Reshaping a small binder for a RelE/ParE family toxin

The target was a type II toxin-antitoxin system toxin of the RelE/ParE family, from Thermoproteota. The site lay mostly on its helices and an adjoining strand, with hydrophobic side chains set among charged ones.

The target sequence, possibly a single domain of the protein: MNTFNIKVKRRAFRALERLPRDYRLRVLEVLDELSINPIPFREYDLKKLKGYEDTFRIRIGDIRIVYTIDWDARNITVHYVGHRERAY

The starting design, a 90-residue minibinder: MDTNFKILKAAFLYFILRLKNGKKDPKDELKEVLKGYKKISKEEKEKSAEILKRYLKELKKYKNYKISEEVKKILEEIEKLFKEVIKEEQ

Predicted starting complex, target first:
Amino acid sequence: MNTFNIKVKRRAFRALERLPRDYRLRVLEVLDELSINPIPFREYDLKKLKGYEDTFRIRIGDIRIVYTIDWDARNITVHYVGHRERAY
Amino acid sequence: MDTNFKILKAAFLYFILRLKNGKKDPKDELKEVLKGYKKISKEEKEKSAEILKRYLKELKKYKNYKISEEVKKILEEIEKLFKEVIKEEQ
């Protein structure tokens, strides 16, 4: 079974590095799940973002993960990791 | 059991992400991978041989990265441990 490649944009990666270890592990666990199941609506609080192509938000407590799926390339690009005060 | 494997997978992904983002010596991340792997039961390791094969392939992509001798030693240990399980699966 083919998996998706996880790409994390630099700003999102810096935010991930700044998270407390327990939160960082939770986010990483979600990202790993995305490589196998890119729309894990049964496992997580997931919402499709209207106005954006193939873009989703997952909520983990106060942390939001915003990502876009490229189905053809089998890439997932993580745009945002952080609290809800940002654009997403 | 599943919890230890989830931690291993997270640590491995973080190691890869650190390398991709220009962190040239992510030894602490590799130490976490190694520690996590040693806590996983032999039965769970054997069930996960396909995941370990993927990790070995992924590690090969980064052989050309500039990394310290300490990191190379940890990588070699991890590769040896993963190969032991994969060989037992035949």

All structures and changes in binding here came from computation, not experiment. A script chose the edits, and each trial was built on and compared with the current lead, initially the starting design.

At the start, the binder's first helix laid Leu13, Tyr14 and Leu17 across a target patch that included Val8, Phe13 and Leu28. Around them, binder Lys9 formed a salt bridge with target Asp32, binder Arg18 and Lys23 with target Glu17, and binder Glu32 with target Arg21.

The first trial combined Tyr14Ser and Glu32Ile, and computed binding went down. The tyrosine had rested against target Phe13, Leu16, Arg24 and Leu28, whereas the small serine only grazed Leu28. Isoleucine, in the second helix, gave up the salt bridge to target Arg21. Either loss could have contributed.

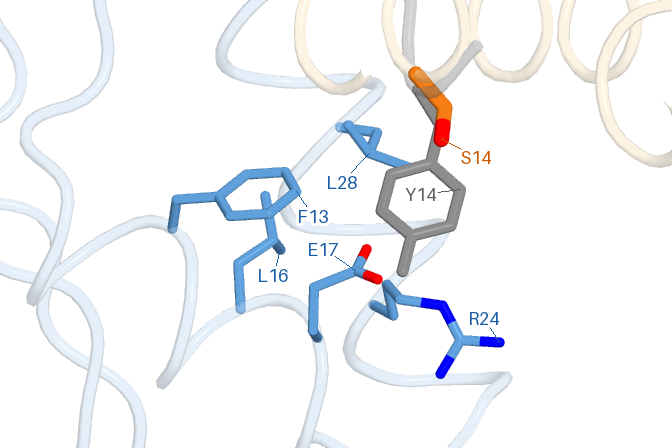
Tyr14Ser near target Phe13, Leu16, Arg24 and Leu28, with the old side chain gray, the new one orange and target residues blue. Dashes in these pictures mark polar contacts in a single prediction; the discussion ignores those that don't recur across predictions.

Leu13Thr came next and left computed binding about level, so it was not kept. Leucine had reached target Leu28, Leu31 and Asp32, while the shorter threonine held only Leu28. New contacts elsewhere, including a hydrogen bond from binder Lys20 to the backbone of target Ile6, may have compensated.

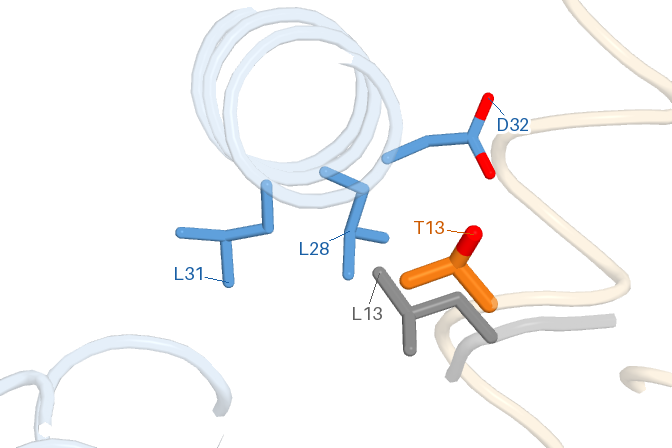
Leu13Thr beside target Leu28, Leu31 and Asp32.

With Arg18Asn and Glu32Ile, computed binding again hardly moved. Asparagine still leaned on target Phe13, but the salt bridges to target Glu17 and Arg21 were both gone. Those exposed charge pairs seemed dispensable, which pointed to the missing tyrosine as the likelier problem in the first trial.

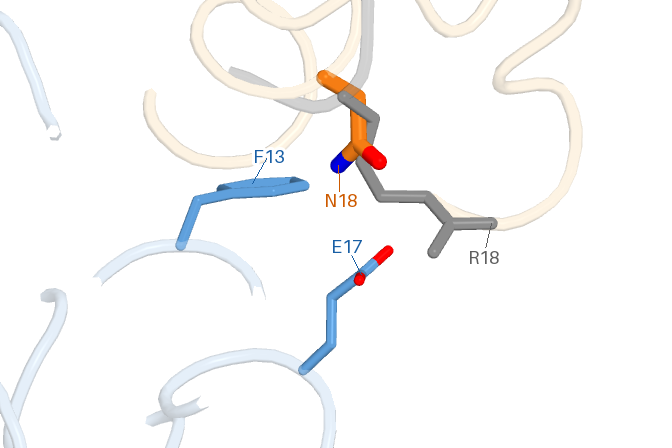
Arg18Asn beside target Phe13 and Glu17.

The fourth trial brought Tyr14Glu, Leu17Pro and Glu32Asp, and computed binding fell steeply. The binder could not be placed reliably, leaving no new contacts to read. A charge in place of the aromatic ring and a helix-disrupting proline in place of the leucine on target Val8 and Phe13 were both plausible causes.

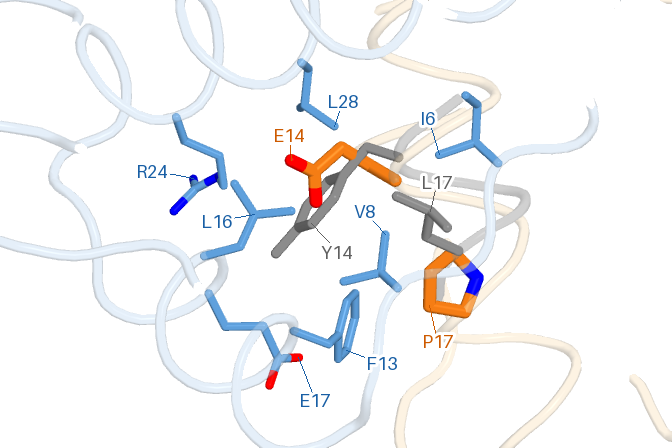
Tyr14Glu and Leu17Pro laid onto the earlier design's pose, near target Val8, Phe13, Arg24 and Leu28.

Ala10Val with Glu32Lys made no clear difference to computed binding. Valine settled against target Leu28 and Glu29, which alanine had only brushed, while lysine put a positive charge near target Arg21. A packing gain may have offset a repulsion, or neither mattered much. The starting design remained the current lead.

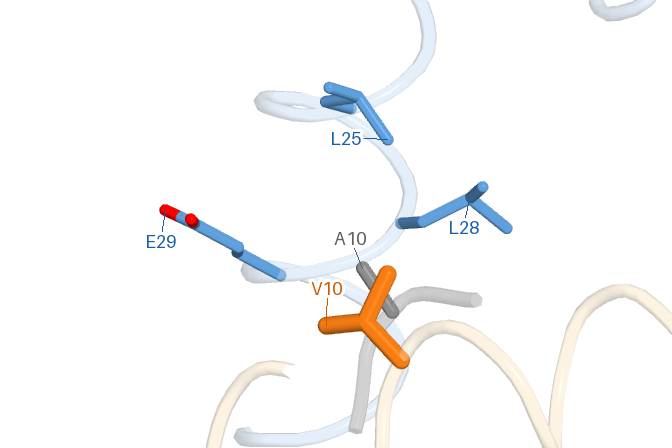
Ala10Val beside target Leu25, Leu28 and Glu29.

The sixth trial paired Leu13Thr with Lys23Glu, and computed binding went up, making this the current lead. Threonine again kept only target Leu28, and binder Arg54 came to rest on target Ile36. Since Leu13Thr alone had been neutral, the difference appeared to lie with Lys23Glu, at least alongside that threonine. The contacts did not explain it, as this loop residue lost its salt bridge to target Glu17 and found no stable partner.

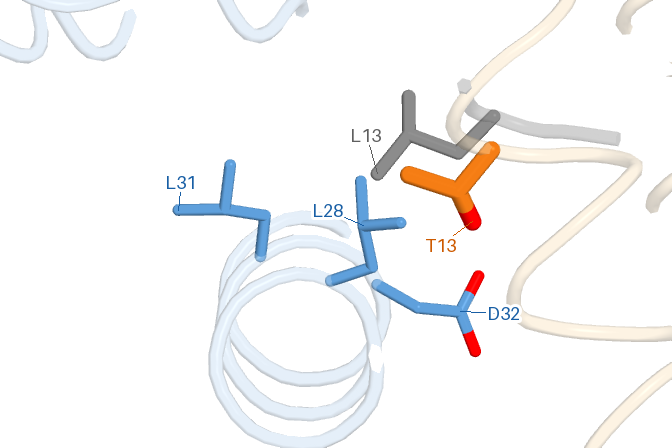
Leu13Thr beside target Leu28, Leu31 and Asp32.

Leu17Thr and Asn21Phe together sent computed binding far down, with no dependable model of the complex. Both original residues had touched target Phe13, and the leucine had also covered Val8. Threonine may have been too small and polar for that patch, or phenylalanine too bulky for its edge, but the trial could not separate them.

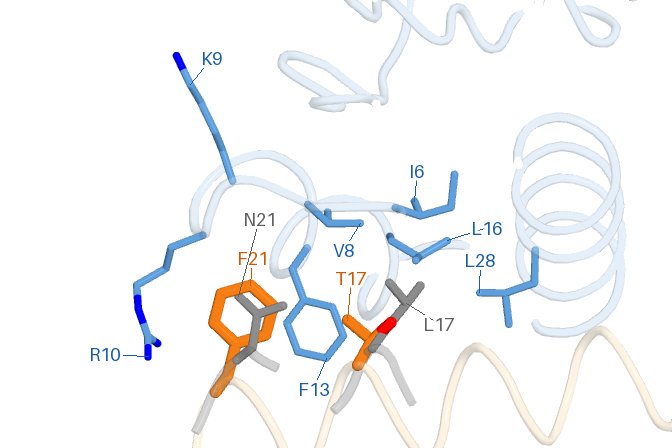
Leu17Thr and Asn21Phe near target Val8, Arg10 and Phe13.

Next came Tyr14Thr alone, and computed binding dropped sharply. In the current lead, the ring had spanned target Phe13, Glu17, Arg24 and Leu28. Threonine scarcely reached Leu28, and binder Asn21 also slipped off Phe13. This isolated position 14 and suggested that it needed a side chain broad enough to cover the surface between those target residues.

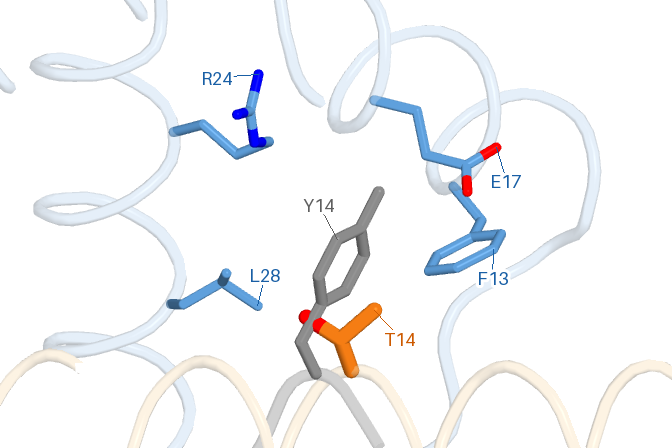
Tyr14Thr among target Phe13, Glu17, Arg24 and Leu28.

Thr13Ser removed just a methyl group, yet computed binding went down a long way. Serine lost the packing against target Leu28 and only skimmed Asp32, while binder Tyr55 lost its hydrogen bond to that aspartate. Leucine and threonine had both reached Leu28, so a little nonpolar bulk seemed to be the requirement here.

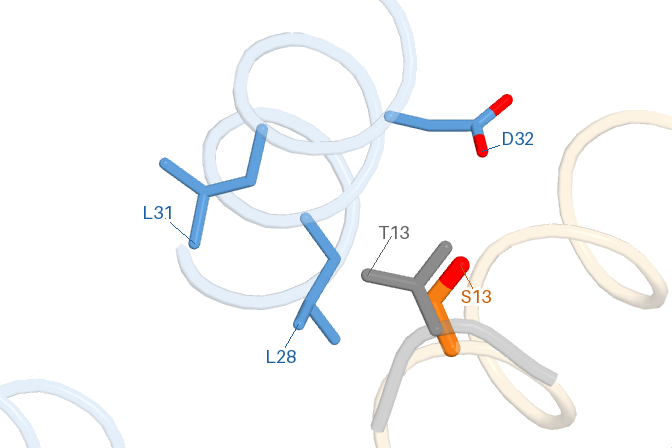
Thr13Ser beside target Leu28, Leu31 and Asp32.

The tenth trial, Tyr55Phe in the third helix, lowered computed binding. Tyrosine's hydroxyl had donated a hydrogen bond to target Asp32, and without it the ring made no lasting target contact. That hydroxyl was most likely what made the residue useful.

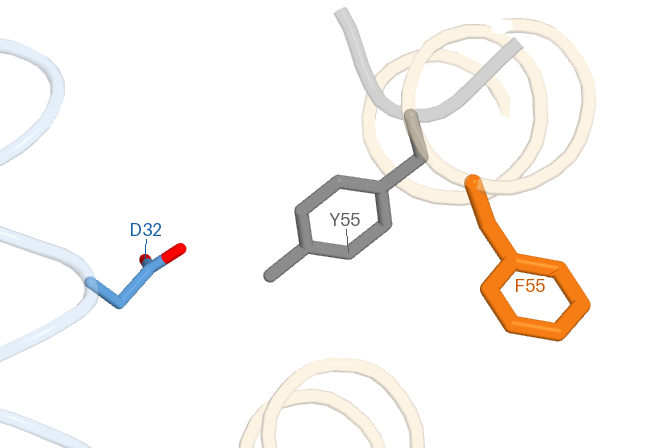
Tyr55Phe near target Asp32.

Tyr14Arg, Arg54Tyr and Tyr55Trp arrived together, and computed binding fell heavily. The new Arg14 formed a salt bridge with target Glu17 and still lay against Arg24 and Leu28, but it left Phe13 and brought like charges together at Arg24. Binder Arg54 had packed against target Thr3 and Ile36 and paired with Asp32, and neither new aromatic at 54 or 55 held the target. Binder Lys9 lost its salt bridge to Asp32 too, so the damage could have had several sources.

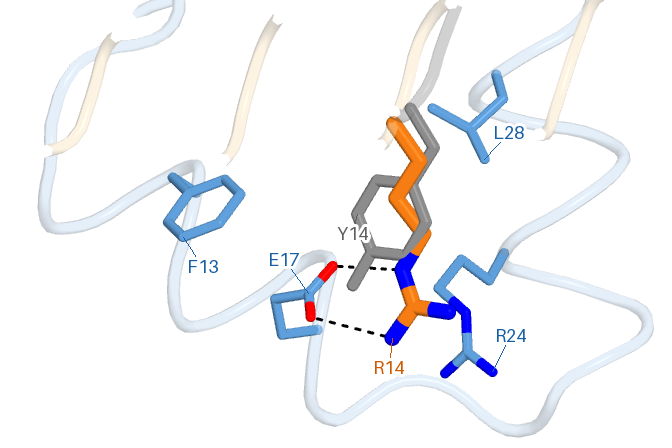
Tyr14Arg among target Phe13, Glu17, Arg24 and Leu28.

Asn21Gln raised computed binding and joined the current lead. Asparagine had simply rested on target Phe13. Glutamine kept that contact and hydrogen-bonded to the backbone of target Val8, while its own backbone bonded to Arg10. The extra methylene probably let the amide reach the target's strand.

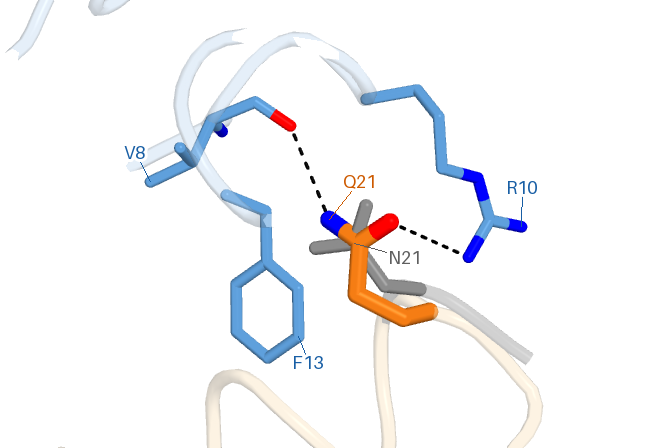
Asn21Gln beside target Val8, Arg10 and Phe13.

After Leu17Ile, Arg18Lys and Glu58Lys, computed binding stayed about the same, and the edits were dropped. Isoleucine covered target Val8 and Phe13 as leucine had. Lys18 lost the salt bridge to target Glu17, while Lys58 made a new one to Asp32. Binder Tyr14 shifted from target Phe13 to Leu16, and binder Arg54 lost a hydrogen bond to target Ser35. The gains and losses may have balanced.

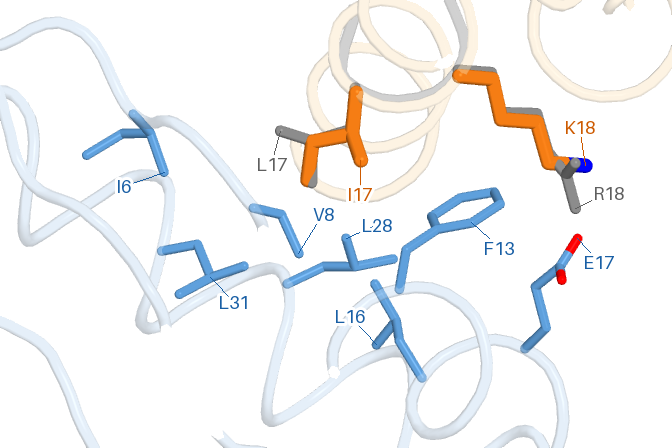
Leu17Ile and Arg18Lys near target Val8, Phe13 and Glu17.

Leu17Ile and Glu58Lys were then tried with Ile74Val, and computed binding declined. Ile17 kept its contacts, and binder Tyr14 and Arg54 changed as before, but Lys58 now only brushed target Asp32 and Ser35. Position 74, in the fourth helix, had no stable target contact with either residue. The absent salt bridge or looser packing within the binder might have accounted for the decline.

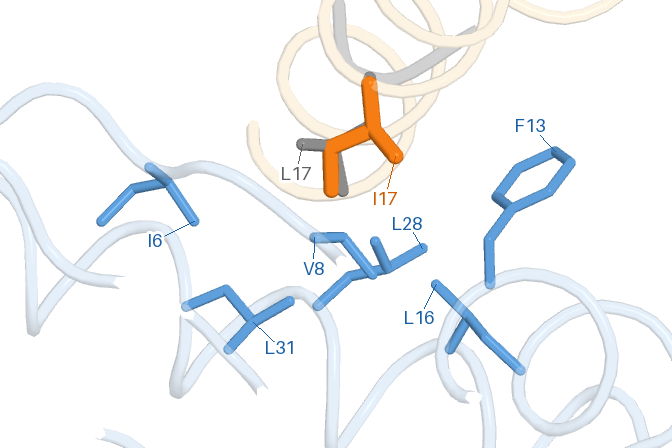
Leu17Ile near target Val8, Phe13 and Leu28.

The fifteenth trial made Tyr62Asn and Asn64Asp, and computed binding went far down. Neither position, in the third helix and the following loop, held the target before or after. Even so, binder Leu17 came off target Phe13, Arg18 off Glu17 and Arg54 off Ile36. The effect was presumably indirect, perhaps through the way the binder's helices sat together.

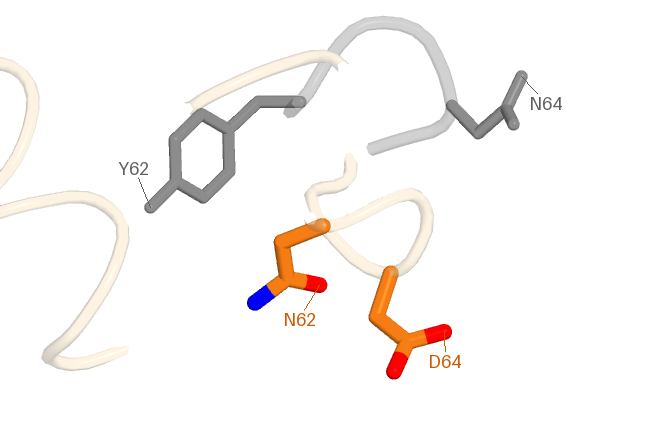
Tyr62Asn and Asn64Asp, with the old binder laid onto the new pose and no target residue close enough to draw.

With Asp2Ser, Ala11Met and Lys20Gln, computed binding rose, and all three entered the current lead. Position 2 stayed clear of the target, and methionine lightly touched target Leu25 and Leu28. Glutamine kept lysine's hydrogen bond to the backbone of target Ile6 but not the one to Asn5, which binder Lys61 took up. The changes were subtle, and no single edit could be credited.

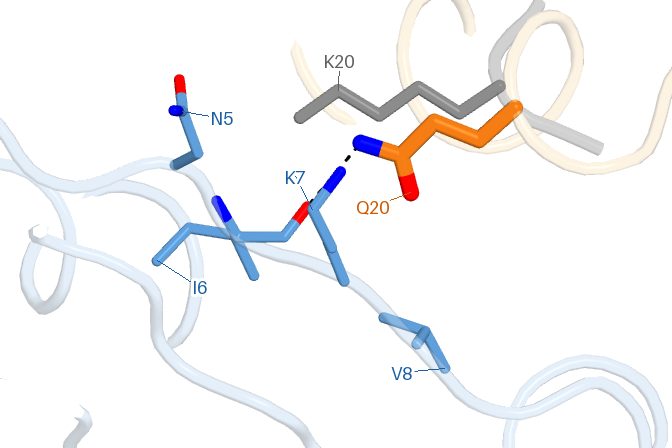
Lys20Gln beside target Asn5, Ile6, Lys7 and Val8.

Arg54Asn, on its own, brought computed binding down steeply. Arginine had packed against target Thr3 and Ile36, formed a salt bridge with Asp32 and hydrogen-bonded to Ser35. The short, neutral asparagine kept none of this, and neighboring Tyr55 lost its bond to Asp32. Tyrosine had also made no steady contact here, suggesting that the spot called for flexible reach and positive charge.

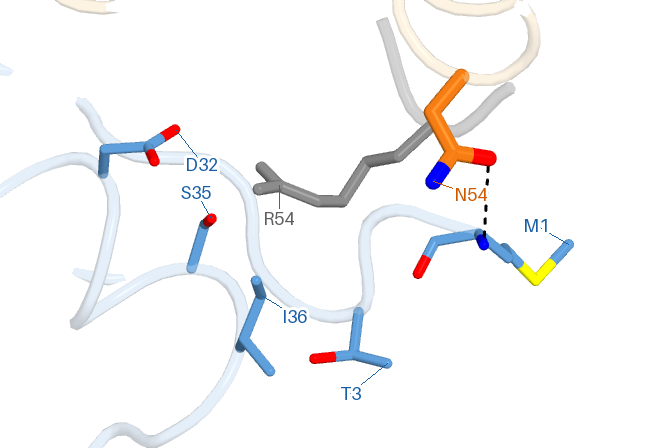
Arg54Asn near target Thr3, Asp32, Ser35 and Ile36.

The eighteenth trial combined Tyr14Val and Gln21Ser, and computed binding plunged, leaving no trustworthy pose. Valine was probably too small to replace the ring across target Phe13, Arg24 and Leu28, and serine too short to reach the backbone of Val8. Their separate shares were unknown.

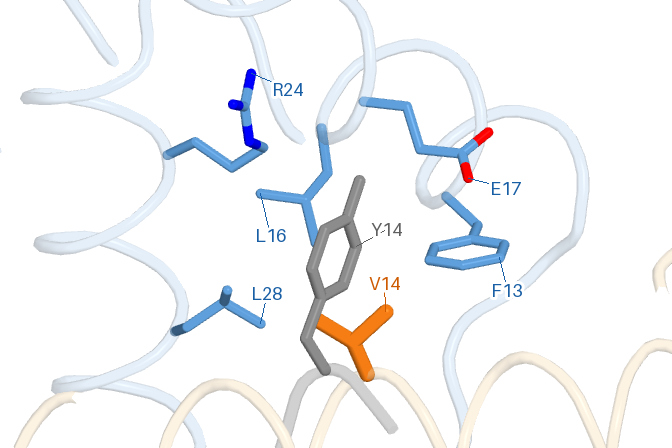
Tyr14Val near target Phe13, Arg24 and Leu28.

The best design was therefore the one from the sixteenth trial, carrying Asp2Ser, Ala11Met, Leu13Thr, Lys20Gln, Asn21Gln and Lys23Glu. Its computed binding was far above the starting design's, and its interface was modelled with confidence.

The final sequence: MSTNFKILKAMFTYFILRLQQGEKDPKDELKEVLKGYKKISKEEKEKSAEILKRYLKELKKYKNYKISEEVKKILEEIEKLFKEVIKEEQ

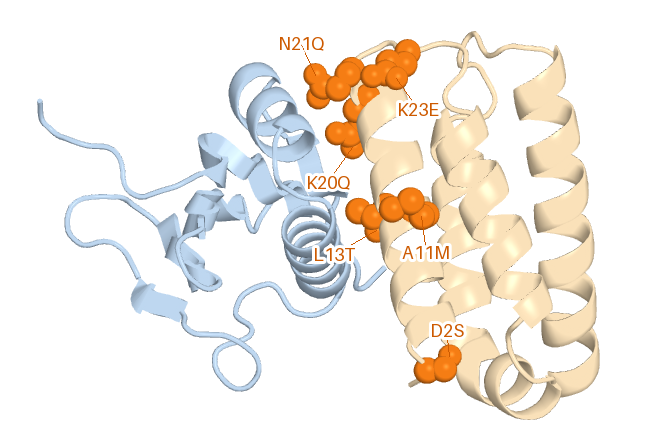
The whole final complex, with the target pale blue, the binder pale orange and side chains that differ from the start as orange spheres.

The predictions favored a binder whose first helix covered the target's hydrophobic patch. That meant tyrosine at 14 across target Phe13, Arg24 and Leu28, leucine or perhaps isoleucine at 17 on Val8 and Phe13, and threonine or leucine at 13 against Leu28. Along the target's strand, they favored backbone hydrogen bonds, from glutamine at 21 to Val8 and from glutamine or lysine at 20 to Ile6. Around target Asp32, they favored arginine at 54 and a tyrosine hydroxyl at 55, with binder Lys9 alongside.

Salt bridges to target Glu17 and Arg21 looked optional. The predictions argued against small side chains at 14, serine at 13, and removing the charge and reach at 54 or the hydroxyl at 55. On the evidence of combined edits only, they also disfavored charge at 14, proline or threonine at 17, and changing Tyr62 and Asn64 together, even though that pair made no steady contact with the target.